Scientist: The target is Protein sleepless from Photinus pyralis: MYIKTLLATLFLVHAAVARLHCYECDSSKGHTNCQSGSGIDKVECEEPPQDAGQLCVAYSENVNGVTKYVRECAIEGATADYQTIPLCPSMKEEGRDLPKCETCGGNYCNDAPL

The starting nanobody, numbered sequentially, is: QVQLVESGGGLVQPGGSLRLSCAASGRTFRHYTINWVRQPPGKGLEWVSGISRAGSKTTYADSVEGRFTIIRDNDKKMVYLQMTSLKTEDTAVYYCAKGLTYGNIELLDYEGQGTQVTVSS

Structure prediction before any mutation:
């Protein structure tokens, strides 16, 4: 009986790759409850590029006098040129009006009311 | 993974126009910068143009500025390169690349086959 082989097989199962899970909604696409963060869909995020981290994001945005609410998977990169701009500030730099914008790194962490 | 697929290349005469397309998949497409890079025959890759995540900022290599226009549509997950006043020097395979900055090929990620643009009489 190969006790060593059985133990080696058990240790090989320890390297599971976990992907981040986030809430996902967009009030401009008819998704209700996106502002409150209650009872919204859960999704698994894609694997990020090699030099980027997975995040969840939640934000409100004013567009032409109308506020929309969004929760989704996002990414935030480290750059080799020493310039890392966090996701929310980078969105604001494009001239977007975001009364609330928060990122987080835990599963389903983007649940705060907007 | 966000994946990008290029199309729209072809044979045109000098002074002609083409529009290249880049079709994207994936939930996080709108969180990437998108860039066009090209590889002329027998030469290395060169950066052509870049567009910010929301499309509010565009940049171009000096050799194409005023002739090429980069556009994105995040709802349709598309990026385009409108090329006009084409020159024989624009002959290359064109690639669509994703990143978190733009202008620096070494920080860009591209996996597509590219699309061939040939400008000749």
């Amino acid at each position: 009986m190969y006790i060593k082989t059985l133990l080696a097989t058990l240790f090989l199962v320890h390297a599971a790759v976990a992907r981040l899970h986030c809430y996902e909604c967009d009030s401009s696409k008819g998704h209700t409850n996106c502002q409150s963060g209650s009872g919204i869909d859960k999704v698994e995020c894609e694997e990020p590029p090699q030099d980027a981290g997975q995040l969840c994001v939640a934000y409100s945005e004013n567009v032409n006098g109308v506020t929309k609410y969004v929760r989704e998977c996002a990414i935030e990169g480290a750059t080799a040129d020493y310039q890392t701009i966090p996701l929310c500030p980078s969105m604001k730099e494009e001239g977007r009006d975001l009364p609330k914008c928060e990122t987080c790194g835990g599963n389903y962490c983007n649940d705060a009311p907007l | 993974q966000v994946q990008l697929v290029e199309s729209g290349g072809g044979l045109v005469q000098p002074g002609g126009s083409l529009r290249l397309s880049c079709a994207a998949s994936g939930r996080t497409f709108r969180h990437y910068t998108i860039n066009w890079v090209r590889q002329p025959p027998g030469k290395g890759l060169e950066w052509v143009s870049g567009i910010s995540r929301a499309g509010s900022k565009t940049t171009y290599a000096d050799s194409v500025e005023g002739r090429f226009t980069i556009i994105r549509d995040n709802d349709k997950k598309m990026v385009y390169l409108q090329m006009t006043s084409l020159k024989t020097e624009d002959t290359a395979v064109y690639y669509c690349a994703k990143g978190l900055t733009y202008g620096n090929i070494e920080l860009l990620d591209y996996e597509g086959q590219g699309t061939q643009v040939t400008v000749s009489s």

All structures and binding effects are predictions, not measurements, and may be mistaken.

What does T28N do in the binder's CDR1 loop?

Colleague: It scores far below the start, which remains the template. Threonine hydrogen-bonds to target E46 and nestles against C73, A74 and I75. Asparagine yields no reliable pose, suggesting that threonine's compact, branched shape matters.

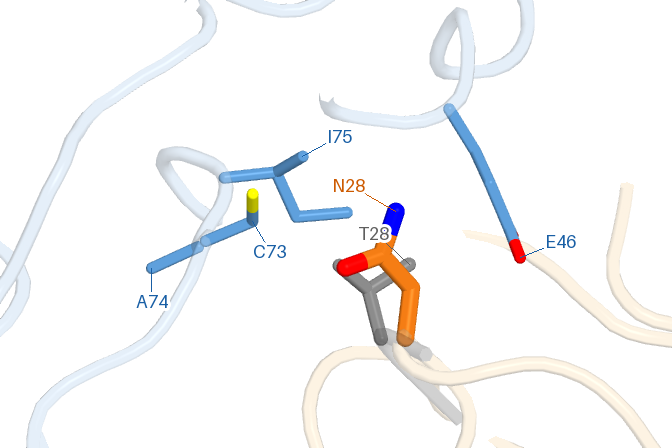
T28N near target E46 and I75, with the old side chain gray, the new orange and target residues blue. Here and below, any dashes link polar atoms that lie close in one sampled model; only those that persist from model to model count as bonds in the text.

Scientist: And R27K next door?

Colleague: It is predicted to impair binding severely. Arginine forms a salt bridge with target E24 and rests against V43. The mutant cannot be placed confidently, so positive charge alone seems insufficient.

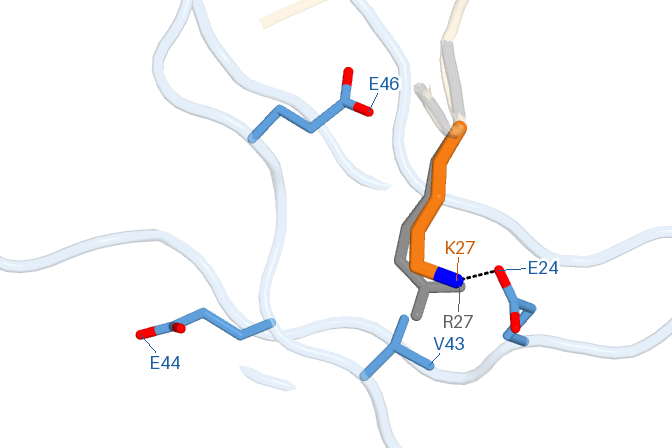
R27K beside target E24, V43 and E46.

Scientist: What about G26K?

Colleague: It ranks far lower. Glycine only grazes target E46, and the mutant has no dependable pose, so contacts don't explain it. Perhaps the loop needs glycine's backbone freedom.

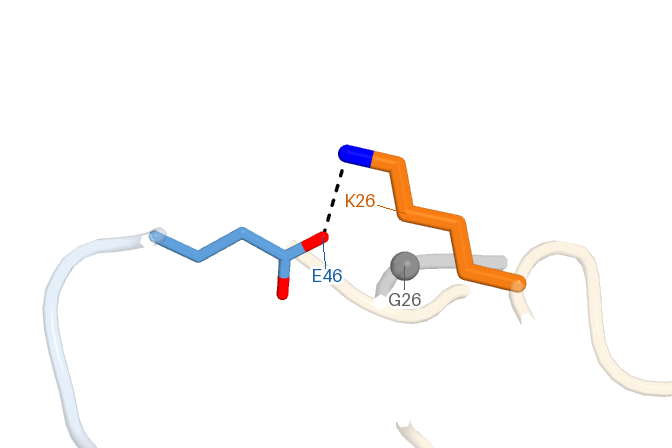
G26K near target E46.

Scientist: How does R30K/S56L fare, spanning CDR1 and CDR2?

Colleague: It ranks higher and becomes the template. Lysine keeps the salt bridge to target E72, adds a hydrogen bond to Y59, and avoids arginine's closeness to positive K29 and K68. Leucine replaces serine's hydrogen bond to target E94 with a backbone bond and packing. Either edit could be responsible.

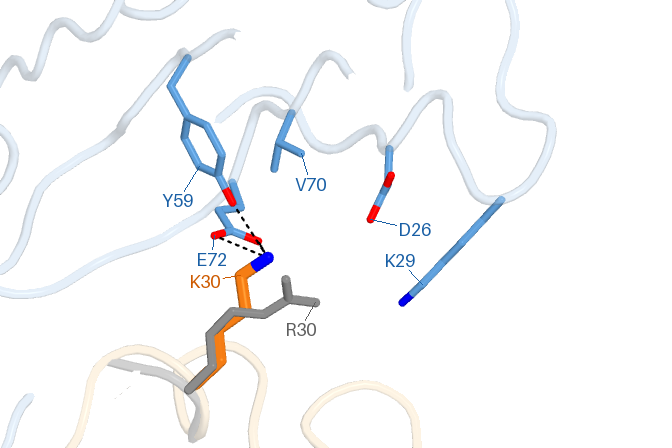
R30K among target K29, Y59 and E72.

Scientist: And L100F in CDR3?

Colleague: It is predicted to improve binding and is carried forward. Leucine touches target I75 and A78; in a shifted pose, phenylalanine covers A52, I75, E76 and G77. The broad ring probably fits this strand surface better.

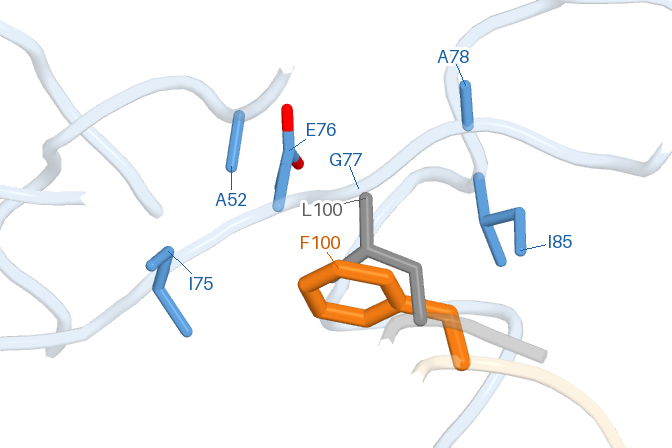
L100F against target A52, I75 and G77.

Scientist: What happens with G26E/R27N/F100L?

Colleague: It scores far below the template, with no trustworthy pose. It removes the arginine that pairs with target E24 and the ring over I75, and puts an acid near E46. Their separate costs are unknown.

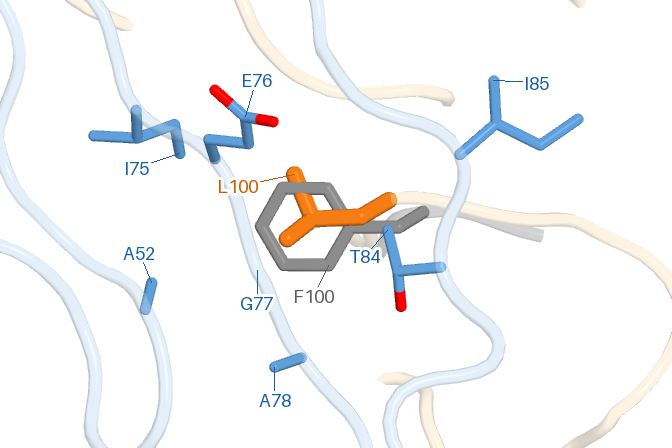
F100L beside target A52, I75 and G77.

Scientist: And Y32R/A54R?

Colleague: Expect a much weaker binder. In the template, tyrosine lies against target P49 and I75, and alanine against R96. Arginines might suit neither that nonpolar patch nor that positive neighbour, but there is no reliable pose to check.

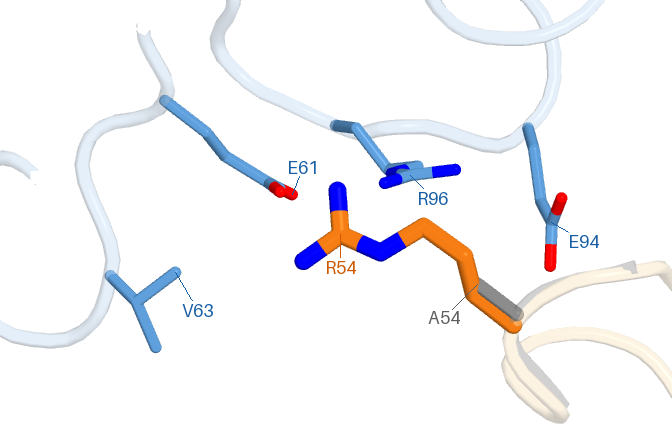
A54R laid onto the template's pose, near target E94 and R96.

Scientist: How about H31F/R53F?

Colleague: It ranks far lower. Binder F31 cannot make histidine's hydrogen bond to target E72, and binder T28 loses its hold on target E46. These losses may outweigh binder F53 settling against target S90 and M91, where arginine had little contact.

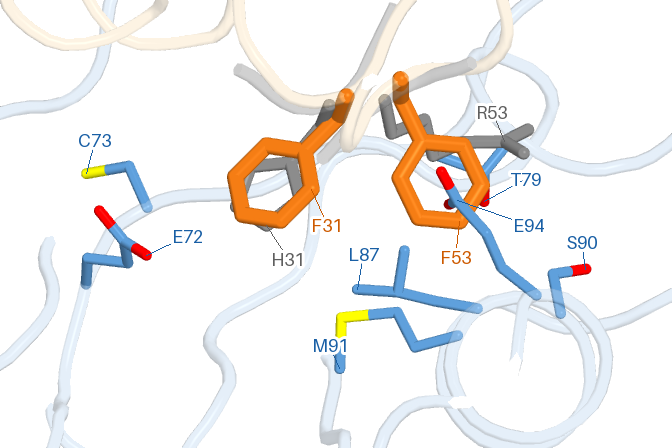
H31F/R53F with target E72, S90 and M91.

Scientist: What does S52Y/A54H do in CDR2?

Colleague: It is predicted to impair binding greatly. Both rings touch target E94, and binder R53 gains a salt bridge to it, but hydrogen bonds to it from binder S52 and the backbone of 54 through 56 disappear. Bulk probably distorts the loop cradling this glutamate.

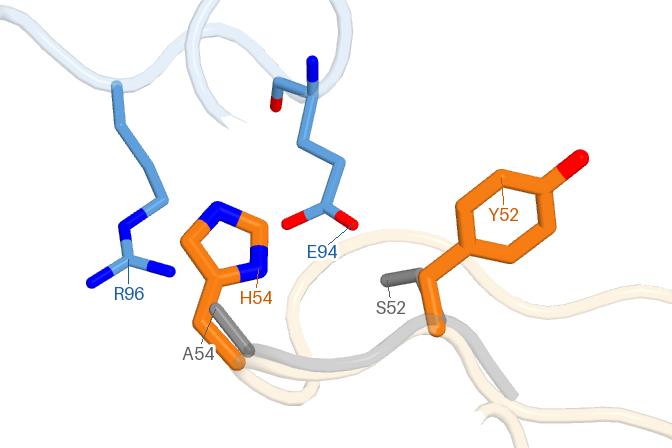
S52Y/A54H beside target E94 and R96.

Scientist: And K30R/H31F?

Colleague: It scores below the template. Arginine again approaches target K29 and K68, and the hydrogen bonds to target Y59 and E72 go. Repulsion and lost polar pairing could both contribute.

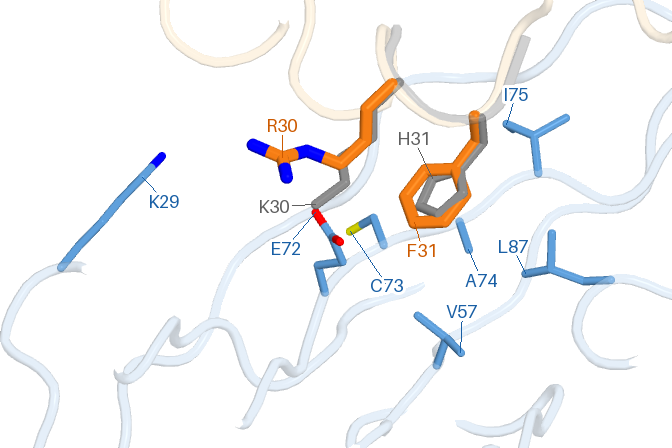
K30R/H31F near target K29, E72 and L87.

Scientist: What about H31Y/F100N?

Colleague: This is expected to be a weaker binder. Tyrosine preserves the hydrogen bond to target E72 and packs more widely, whereas asparagine retains only target G77 from phenylalanine's footprint. The missing ring is a plausible cause, though it isn't isolated.

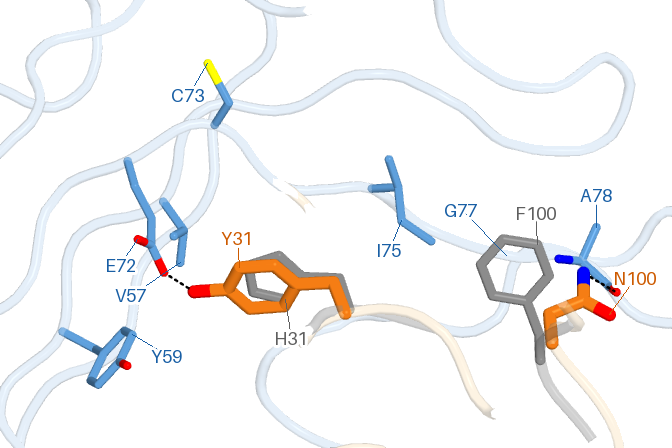
H31Y/F100N with target E72, I75 and G77.

Scientist: How does K57N/E106Y compare?

Colleague: It ranks lower. Asparagine largely gives up lysine's contact with target E94. Tyrosine reaches target Y82, where glutamate had no steady partner, but the pose shifts and binder F100 leaves target I75 and E76, possibly a poor trade.

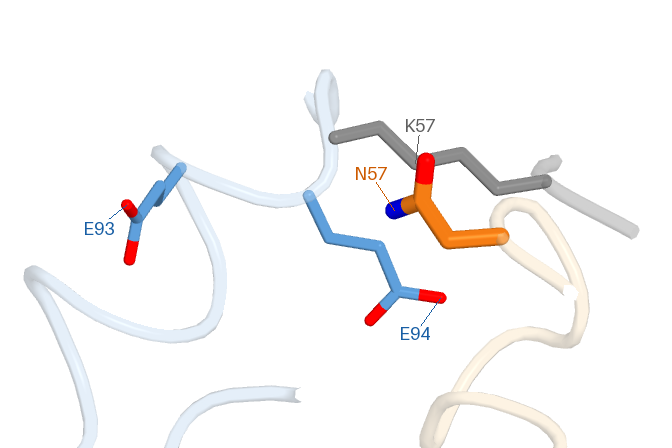
K57N near target E93 and E94.

Scientist: And E106L/L107F in CDR3?

Colleague: It scores far below the template. Binder position 106 still lacks a steady partner, and 107 still touches target A80. The pose moves and binder F100 loses target E76 and G77, which may explain only part of the drop.

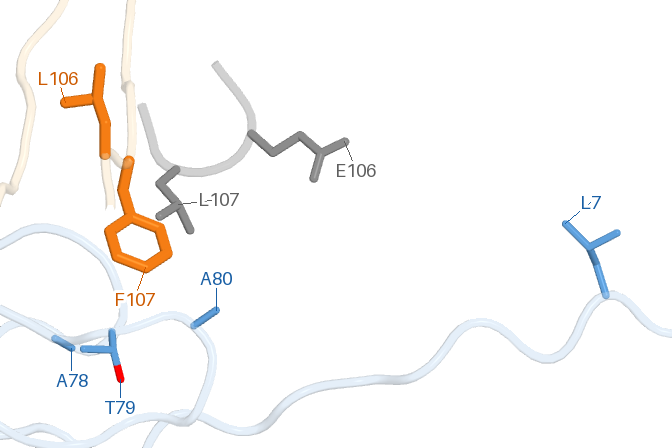
E106L/L107F near target T79 and A80.

Scientist: Where does R27L/R53S/E106Y land, with an edit in each CDR?

Colleague: This mutant ranks lower. Leucine keeps the backbone hydrogen bond to target E46 but lacks arginine's salt bridge to E24 and its packing against V43 and C73. Serine gains a hydrogen bond to target E94, and tyrosine meets target A78 and Y82. The pose shifts, however, and binder F100 again leaves target I75 and E76. The new contacts apparently don't make up for these losses.

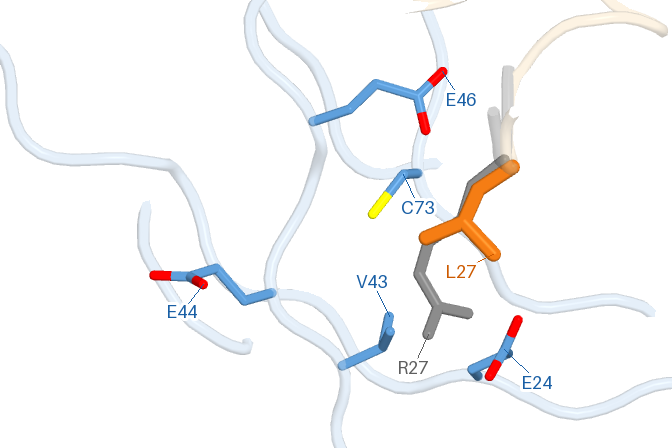
R27L beside target E24, V43 and E46.

Scientist: What comes of L107N/D109L?

Colleague: It is expected to be a stronger binder and becomes the template. Asparagine stays against target A80 and adds a hydrogen bond to the T79 backbone. Leucine replaces an unengaged aspartate and meets the nonpolar ring of target P49.

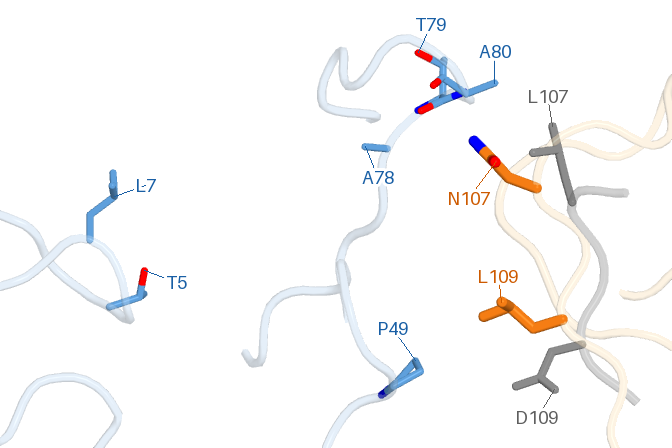
L107N/D109L with target P49, T79 and A80.

Scientist: And L109E?

Colleague: It ranks lower. Glutamate only brushes target P49. Since neither acid packs there as leucine does, this binder position appears to prefer a hydrophobic side chain.

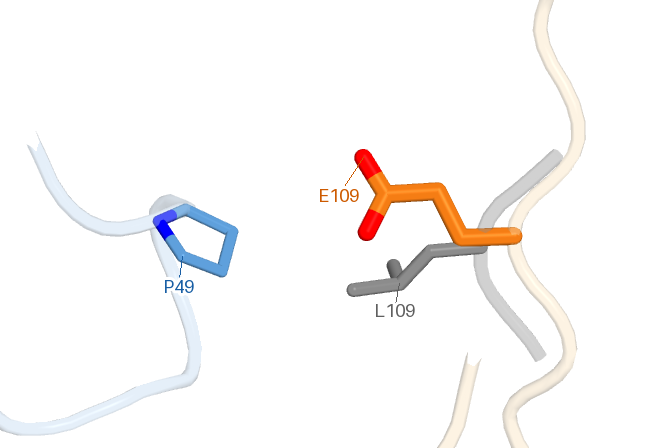
L109E beside target P49.

Scientist: How about R53M/I105L/N107L?

Colleague: It scores above the template and replaces it. Methionine trades a backbone bond to target E94 for packing against helical S90 and M91. Binder L105 reaches target Q83 and I85, where isoleucine had no lasting contact, while binder L107 surrenders the bond to target T79. The added packing may drive the gain, but no edit can be credited alone.

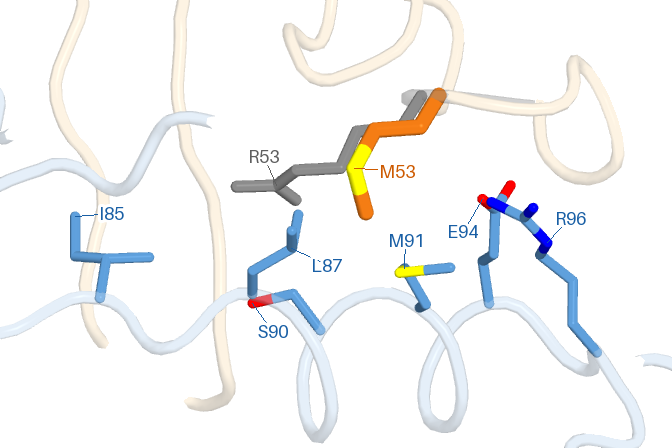
R53M near target S90, M91 and E94.

Scientist: What does Y102G do in CDR3?

Colleague: It is predicted to impair binding. Tyrosine spreads over target P86, P89, S90 and E93; glycine merely skims I85. Binder T101 and G103 also lose backbone hydrogen bonds to target S90 and E93, so the ring may help position the loop.

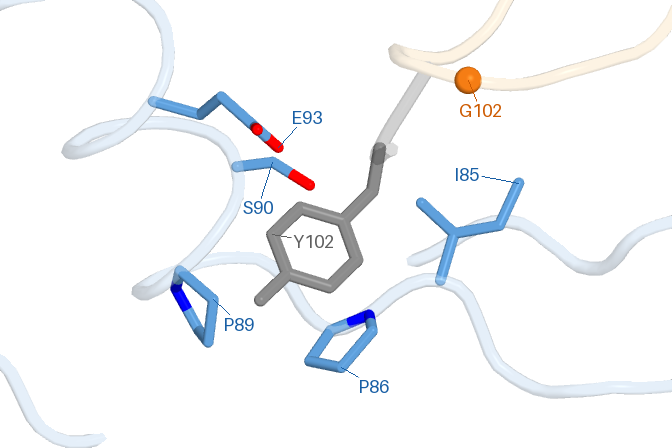
Y102G with target P86, P89, S90 and E93.

Scientist: Which design ranks highest overall?

Colleague: The one carrying R30K/R53M/S56L/L100F/I105L/D109L. It scores far above the start, with a confidently predicted interface: QVQLVESGGGLVQPGGSLRLSCAASGRTFKHYTINWVRQPPGKGLEWVSGISMAGLKTTYADSVEGRFTIIRDNDKKMVYLQMTSLKTEDTAVYYCAKGFTYGNLELLLYEGQGTQVTVSS

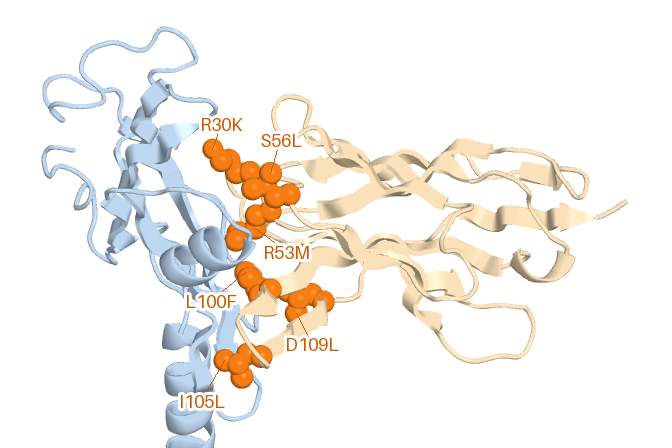
The final complex, with the target pale blue, the binder pale orange and side chains differing from the start as orange spheres.

Scientist: So what does this target want from a binder?

Colleague: In CDR1, the predictions favor glycine at 26, arginine at 27 for target E24, and threonine at 28 for target E46. Less directly, they support lysine at 30 and a hydrogen-bonding ring at 31, both facing target E72. In CDR2, they favor small residues at 52 and 54 around target E94, with methionine at 53 against the helix.

In CDR3, they favor aromatic and hydrophobic packing: binder F100 over target I75, binder Y102 against target P86 and P89, binder L109 on target P49, and possibly binder L105 by target I85. They argue against acids at 109, crowding the loop around target E94, and gaining peripheral contacts at the expense of binder F100's footprint.